Tuning a minibinder against a Flavobacteriaceae ATPase

The target is an ATPase from a Flavobacteriaceae bacterium, or possibly one domain of it. The binding site spans a helix and neighboring strands, where charged side chains lie beside a hydrophobic patch.

Target sequence: MFVDGVCGMCEKRIESNCLATKGIKLADWNKENRMLKVIFNEKKISLEQIHKKIASIGHDTKLETAPDEAYNNLYMCCKYRDEEVVKNHQ

Starting minibinder, 93 residues: DEEKEKEFDKLLKRVKKVLKDDPEELRILKSLLRKVVEVGVDEDDEDYEFRKEAFRKLLESLKSRGKRSKIRRLYRFLKKFKVFREVFEEVLQ

Folding the sequences together gives this model.
């Protein structure tokens, strides 16, 4: 699934929050293509709930937009909505 | 939590060095390490067997591609974690 982000700090935030969520077994976010691979127990958590969880920590997905407050609390280097931040990380 | 994060970062640097040419295995092991070392597991970790099996498949992939030296290198710094050590003992027989 697509999860917007820029850097290793985004990788840590996304993966740690996923792995702390009951029902998520594996979480790997690739900063090069911004794709998150998850393995989860669908009896405990749905894909829709995973999208909402990720958006709640400040990261846009294709299905859920992060609330501005959560996004604005990200470190400056993680501001993926800002083209200059993304450009500076390649 | 800060100490766990520092330990994870240290281990990940070592894992990246060993698995430089093995991106799929690195990706899986990163996730397993983050859960075991940084996030932590509860006493009732219901996914313990899942993690063992995921790590076993990772080691078997390396073994089938003739990369037993990488398995032995990973053992040196991962053997202290019970979940990983148990799998190493089975694969390296």
């Amino acid at each position: 699934m697509f999860v917007d982000g820029v850097c290793g700090m985004c990788e840590k935030r996304i993966e740690s929050n996923c792995l702390a969520t009951k029902g998520i077994k594996l979480a790997d976010w690739n900063k090069e293509n911004r794709m998150l691979k998850v393995i989860f127990n669908e009896k405990k958590i749905s894909l829709e709930q995973i999208h909402k969880k990720i958006a709640s920590i400040g990261h846009d997905t294709k299905l859920e937009t992060a609330p501005d407050e959560a996004y604005n609390n990200l470190y400056m280097c993680c501001k993926y909505r800002d083209e200059e931040v993304v450009k500076n990380h390649q | 939590d800060e100490e766990k994060e520092k330990e994870f970062d240290k281990l990940l640097k070592r894992v990246k060095k060993v698995l430089k040419d093995d991106p799929e295995e690195l990706r899986i092991l990163k996730s397993l390490l983050r859960k075991v070392v940084e996030v932590g597991v509860d006493e009732d970790d219901e996914d313990y067997e899942f993690r063992k099996e995921a790590f076993r498949k990772l080691l078997e992939s390396l073994k089938s591609r003739g990369k037993r030296s990488k398995i032995r290198r990973l053992y040196r710094f991962l053997k202290k974690f019970k979940v990983f050590r148990e799998v190493f003992e089975e694969v390296l027989q």

The binder's second helix lies against the target helix bearing Glu11, Lys12, Glu15 and Leu19, and reaches target strand residues Leu26 to Asp28. Its third helix and the preceding loop sit near target Lys25, Ile39 and Lys44. All structures and binding effects here are computed predictions, not measurements. Each step modifies the parent sequence, meaning the best design so far.

Step 1 is Phe50→Val, in the binder's third helix, where the ring rests against target Lys25, Leu26 and Ile39. The model predicts impaired binding. Valine reaches only Lys25, so it is probably too short to cover the patch.

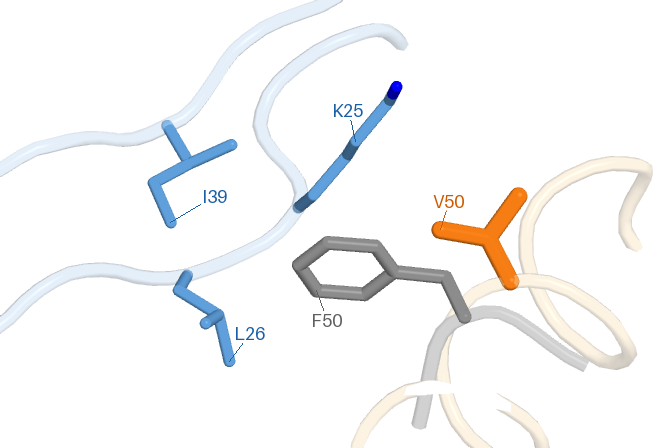
Phe50→Val, with the old side chain in gray, the new one in orange, and target Lys25, Leu26 and Ile39 in blue. In every panel, a dashed line is a polar contact in that particular model; the description keeps to bonds found in a majority of the models.

Step 2 is Glu5→Arg + Glu46→Gln + Arg51→Lys. Binder Glu5, in the first helix, forms a salt bridge with target Lys12, loop residue Glu46 does so with target Lys44, and Arg51 grazes target Lys25. Predicted affinity is far lower, and no reliable binding arrangement emerges. Repulsion between the new arginine and Lys12 is plausible, but the substitutions cannot be separated.

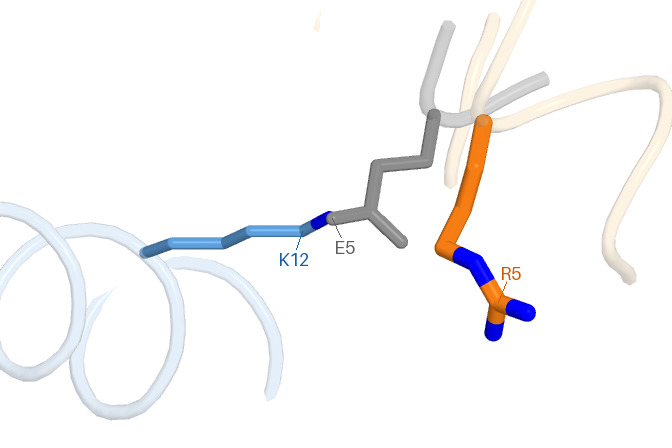
Glu5→Arg beside target Lys12.

Step 3, Lys30→Asp, replaces a second-helix lysine that pairs with target Glu11, Glu15 and Asp28. The binder is expected to hold the target much less firmly. Aspartate puts negative charge near Glu11 and Glu15, probably turning attraction into repulsion.

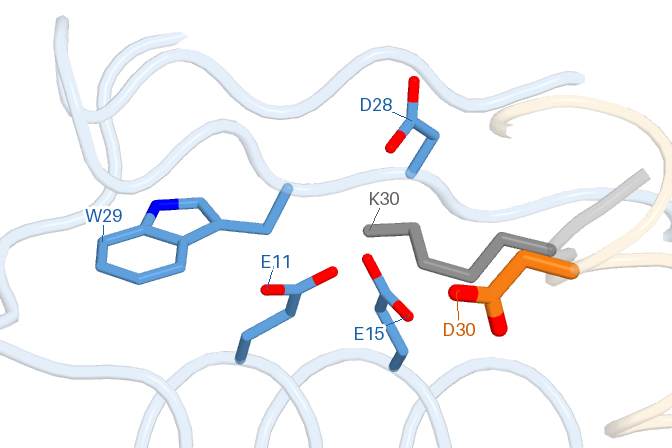
Lys30→Asp with target Glu11, Glu15, Asp28 and Trp29.

Step 4 is Glu5→Leu + Arg27→Lys + Val39→Tyr. Glu5 pairs with target Lys12, while in the second helix Arg27 touches target Asp28 and Val39 nestles against target Ser16, Leu19 and Ala20. In the model this looks like a far worse binder, with no settled placement. Tyrosine may crowd the valine's space, though the other changes could matter as much.

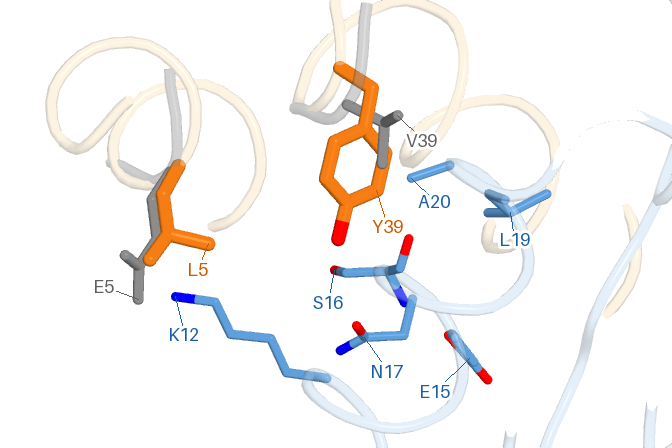
Val39→Tyr and Glu5→Leu laid onto the earlier design's pose, with target Lys12, Ser16, Leu19 and Ala20.

Step 5 is Arg27→Tyr. The arginine leans on target Asp28 but also lies near the like charge of target Lys37. The substitution appears to impair predicted binding. Tyrosine contacts both residues, and binder Arg34 loses touch with target Ser16. Perhaps positive charge near the acidic cluster is worth more than the added packing.

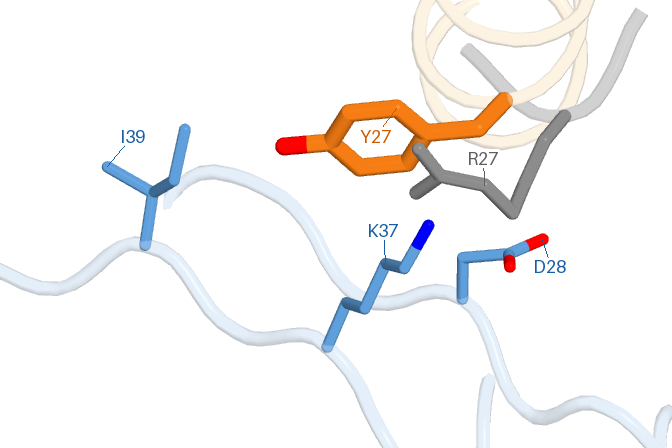
Arg27→Tyr with target Asp28, Lys37 and Ile39.

Step 6, Lys35→Ile, changes a second-helix residue that lies against target Leu19 and hydrogen-bonds to its backbone. Modelled binding is essentially unaltered, and the parent sequence stays. Isoleucine keeps the packing without the hydrogen bond, while binder Arg51 gains one to the backbone of target Ile24. The original bond may be dispensable, or its loss may be offset.

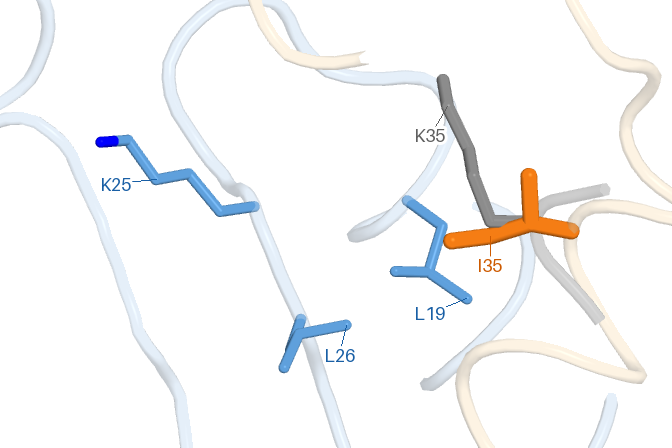
Lys35→Ile with target Leu19, Lys25 and Leu26.

Step 7, Lys30→Tyr, returns to the lysine facing target Glu11, Glu15 and Asp28. Computed affinity falls far below that of the parent sequence, and the binder's position becomes uncertain. Since a neutral ring and an acid both fare badly, the positive charge itself probably matters, although tyrosine's bulk may contribute.

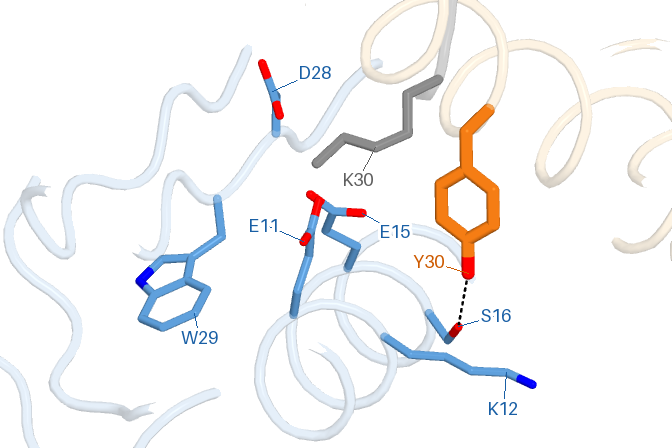
Lys30→Tyr with target Glu11, Lys12, Glu15 and Asp28.

Step 8 is Ser31→Asp. This second-helix serine hydrogen-bonds to the backbone of target Ala27. The predicted grip is much weaker, with no dependable complex to inspect. A larger, negative side chain likely fits poorly so close to target Glu15 and Asp28.

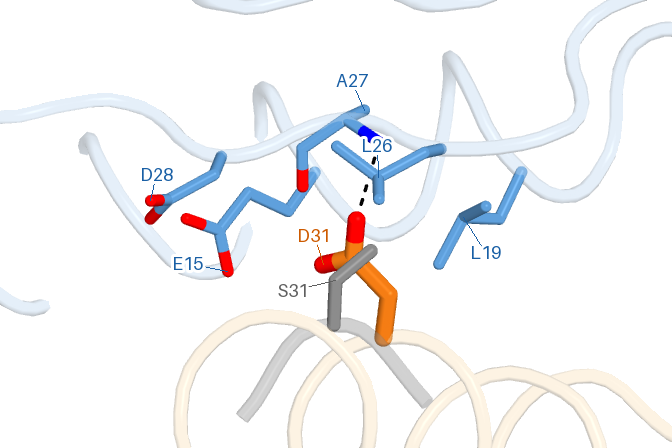
Ser31→Asp with target Glu15, Leu26, Ala27 and Asp28.

Step 9, Ser31→Ala, removes the hydroxyl that bonds to target Ala27. The modelled variant looks neither better nor worse, and is not kept. Alanine sits against target Leu26, which binder Leu32 no longer touches. Set beside aspartate, this suggests that being small and uncharged matters more than the hydrogen bond.

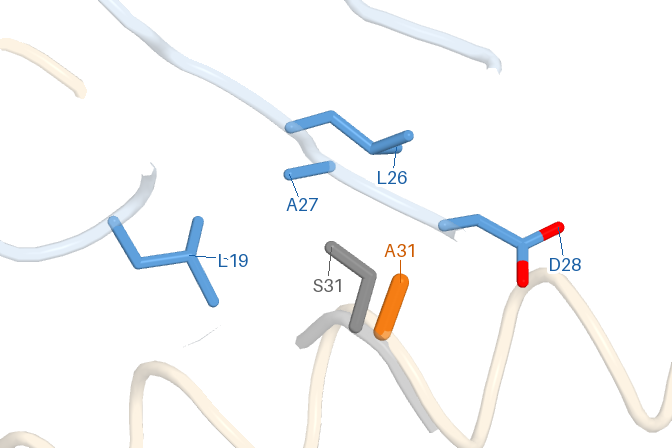
Ser31→Ala with target Leu19, Leu26, Ala27 and Asp28.

Step 10, Phe50→Gln, puts a polar chain in place of the ring on target Lys25, Leu26 and Ile39. It is predicted to impair binding. Glutamine only brushes Lys25, suggesting that length without a broad hydrophobic face is not enough.

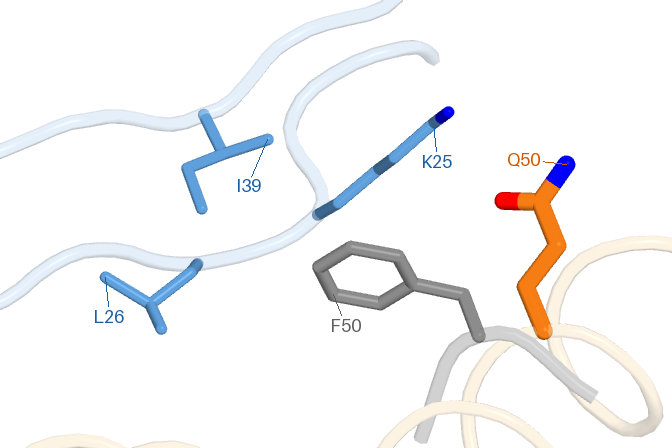
Phe50→Gln with target Lys25, Leu26 and Ile39.

Step 11 is Ser31→Asn + Glu38→Leu + Phe50→Asp. Ser31 bonds to target Ala27, second-helix Glu38 pairs with target Lys12, and Phe50 covers the hydrophobic patch. The model reports severely impaired binding and cannot place the binder with confidence. Disturbing several parts of the interface at once probably explains this, but no single substitution can be blamed.

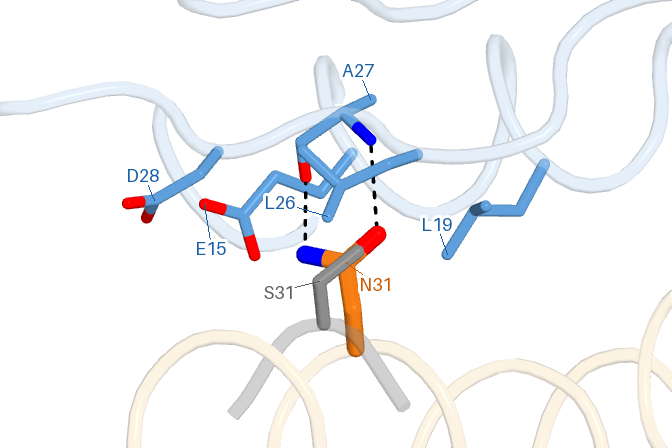
Ser31→Asn with target Glu15, Leu26, Ala27 and Asp28.

Step 12, Glu46→Asn, alters the loop residue that forms a salt bridge with target Lys44. Predicted affinity is similar, so the starting design remains the parent sequence. Asparagine makes no lasting target contact, which suggests that this salt bridge contributes little.

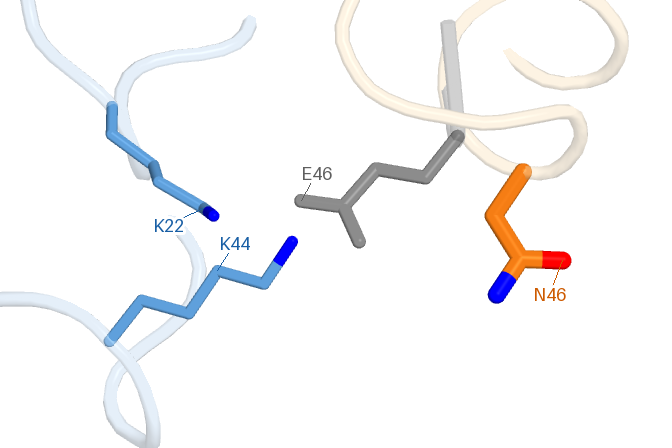
Glu46→Asn with target Lys22 and Lys44.

Step 13, Phe50→Glu, swaps the ring against target Lys25, Leu26 and Ile39 for an acid. The binder is expected to hold the target less firmly. Glutamate merely skims Lys25 without forming a salt bridge, and binder Glu38 loses its pairing with target Lys12. As with valine and glutamine, lost hydrophobic coverage is the likely cost.

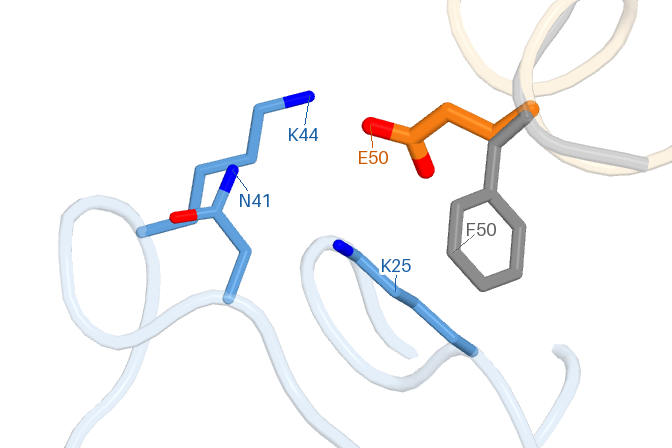
Phe50→Glu, with the old binder laid onto the new pose, beside target Lys25, Asn41 and Lys44.

Step 14, Phe81→Tyr, adds a hydroxyl to a binder loop residue that has no persistent contact with the target. In the model the variant looks like a better binder, and it becomes the parent sequence. Tyrosine also stays off the target, while contact with target Leu26 passes from binder Leu32 to Ser31. That shift also occurs in variants that fare worse, so the contacts do not explain the gain.

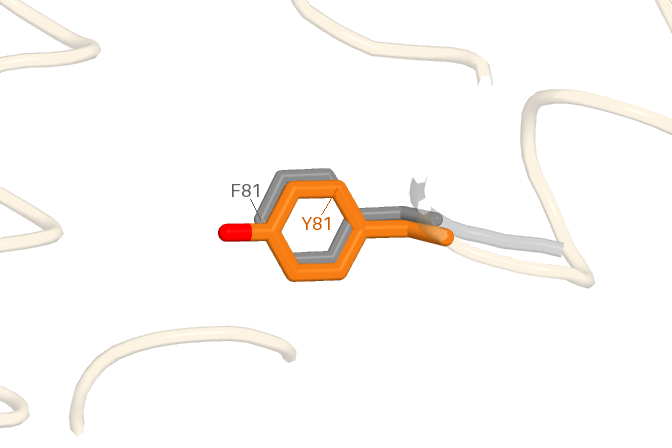
Phe81→Tyr, with no target residue close enough to draw.

Step 15 is Asp22→Glu + Leu78→Thr + Val87→Ala, in a binder loop, the fourth helix and the fifth helix respectively. None of these residues steadily touches the target. Together the substitutions appear to improve predicted binding, and they join Tyr81 in the parent sequence. The new residues also lack steady target contacts, but binder Lys30 gains packing against target Glu11, and binder Glu38 loses its salt bridge to target Lys12. A subtle adjustment of the helices is possible, though the cause is unclear and credit belongs to the set.

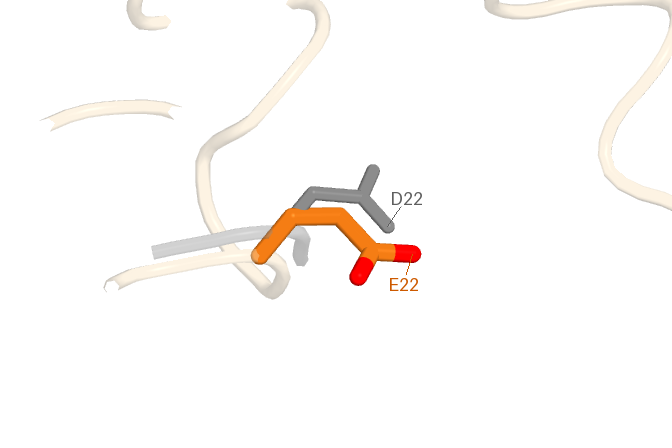
Asp22→Glu, with no target residue close enough to draw.

Step 16, Arg51→Tyr, changes a third-helix residue with no stable target contact in the current parent sequence. The model predicts strongly impaired binding. Tyrosine lies against target Lys25 and Leu26 and hydrogen-bonds to the Lys25 backbone. Meanwhile, binder Arg34 loses a salt bridge to target Glu11, and binder Val39 leaves target Ser16. The new contacts may come at the expense of how the second helix sits.

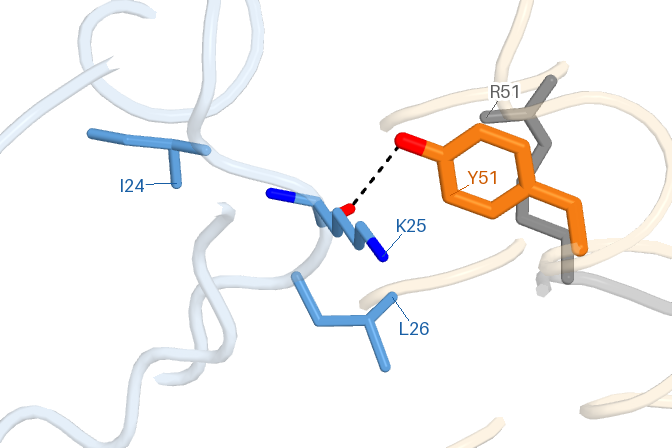
Arg51→Tyr with target Ile24, Lys25 and Leu26.

Step 17, Glu38→Val, replaces a glutamate that now hydrogen-bonds to target Ser16. Computed affinity is lower than for the parent sequence. Valine scarcely reaches Ser16, and packing is lost between binder Lys30 and target Glu11 and between binder Ser31 and target Leu26. This position probably suits a longer, polar side chain.

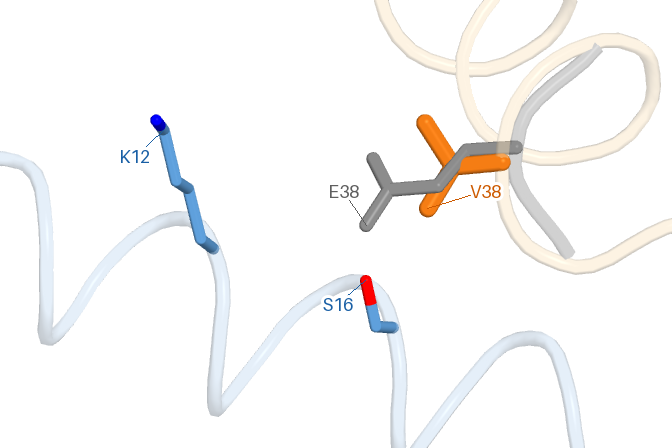
Glu38→Val with target Lys12 and Ser16.

The best design overall comes from step 15 and carries Asp22→Glu + Leu78→Thr + Phe81→Tyr + Val87→Ala. It is predicted to bind far better than the start, with a confidently modelled interface.

Final sequence: DEEKEKEFDKLLKRVKKVLKDEPEELRILKSLLRKVVEVGVDEDDEDYEFRKEAFRKLLESLKSRGKRSKIRRLYRFTKKYKVFREAFEEVLQ

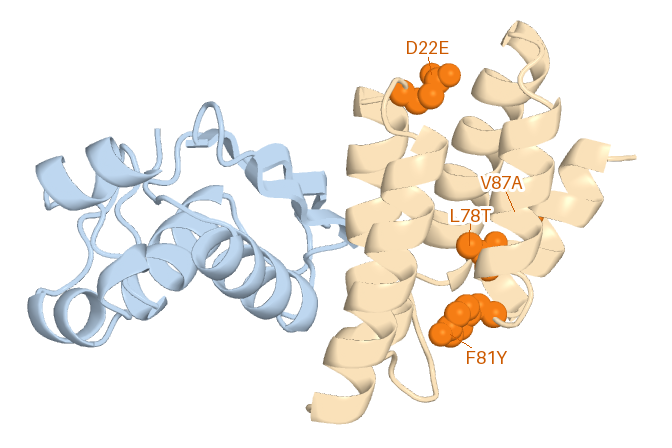
The whole final complex, with the target in pale blue, the binder in pale orange, and side chains that differ from the start as orange spheres.

The predictions favor a binder whose second helix carries most of the interface. Position 30 needs a positive side chain facing target Glu11, Glu15 and Asp28, with binder Arg34 adding salt bridges alongside and arginine preferred over tyrosine at 27. Position 31 does best small and neutral, and 38 prefers glutamate to valine. Binder Lys35 and Val39 cover target Leu19, with isoleucine tolerated at 35. On the third helix, position 50 wants a large hydrophobic ring over target Lys25, Leu26 and Ile39, whereas the loop salt bridge at 46 seems optional.

The changes to avoid, by these predictions, are an acid or aromatic ring at binder position 30, an acid at 31, a small or polar residue at 50, and tyrosine at 51 despite its added contacts. The modelled gains come from keeping the interface residues and changing positions away from the target.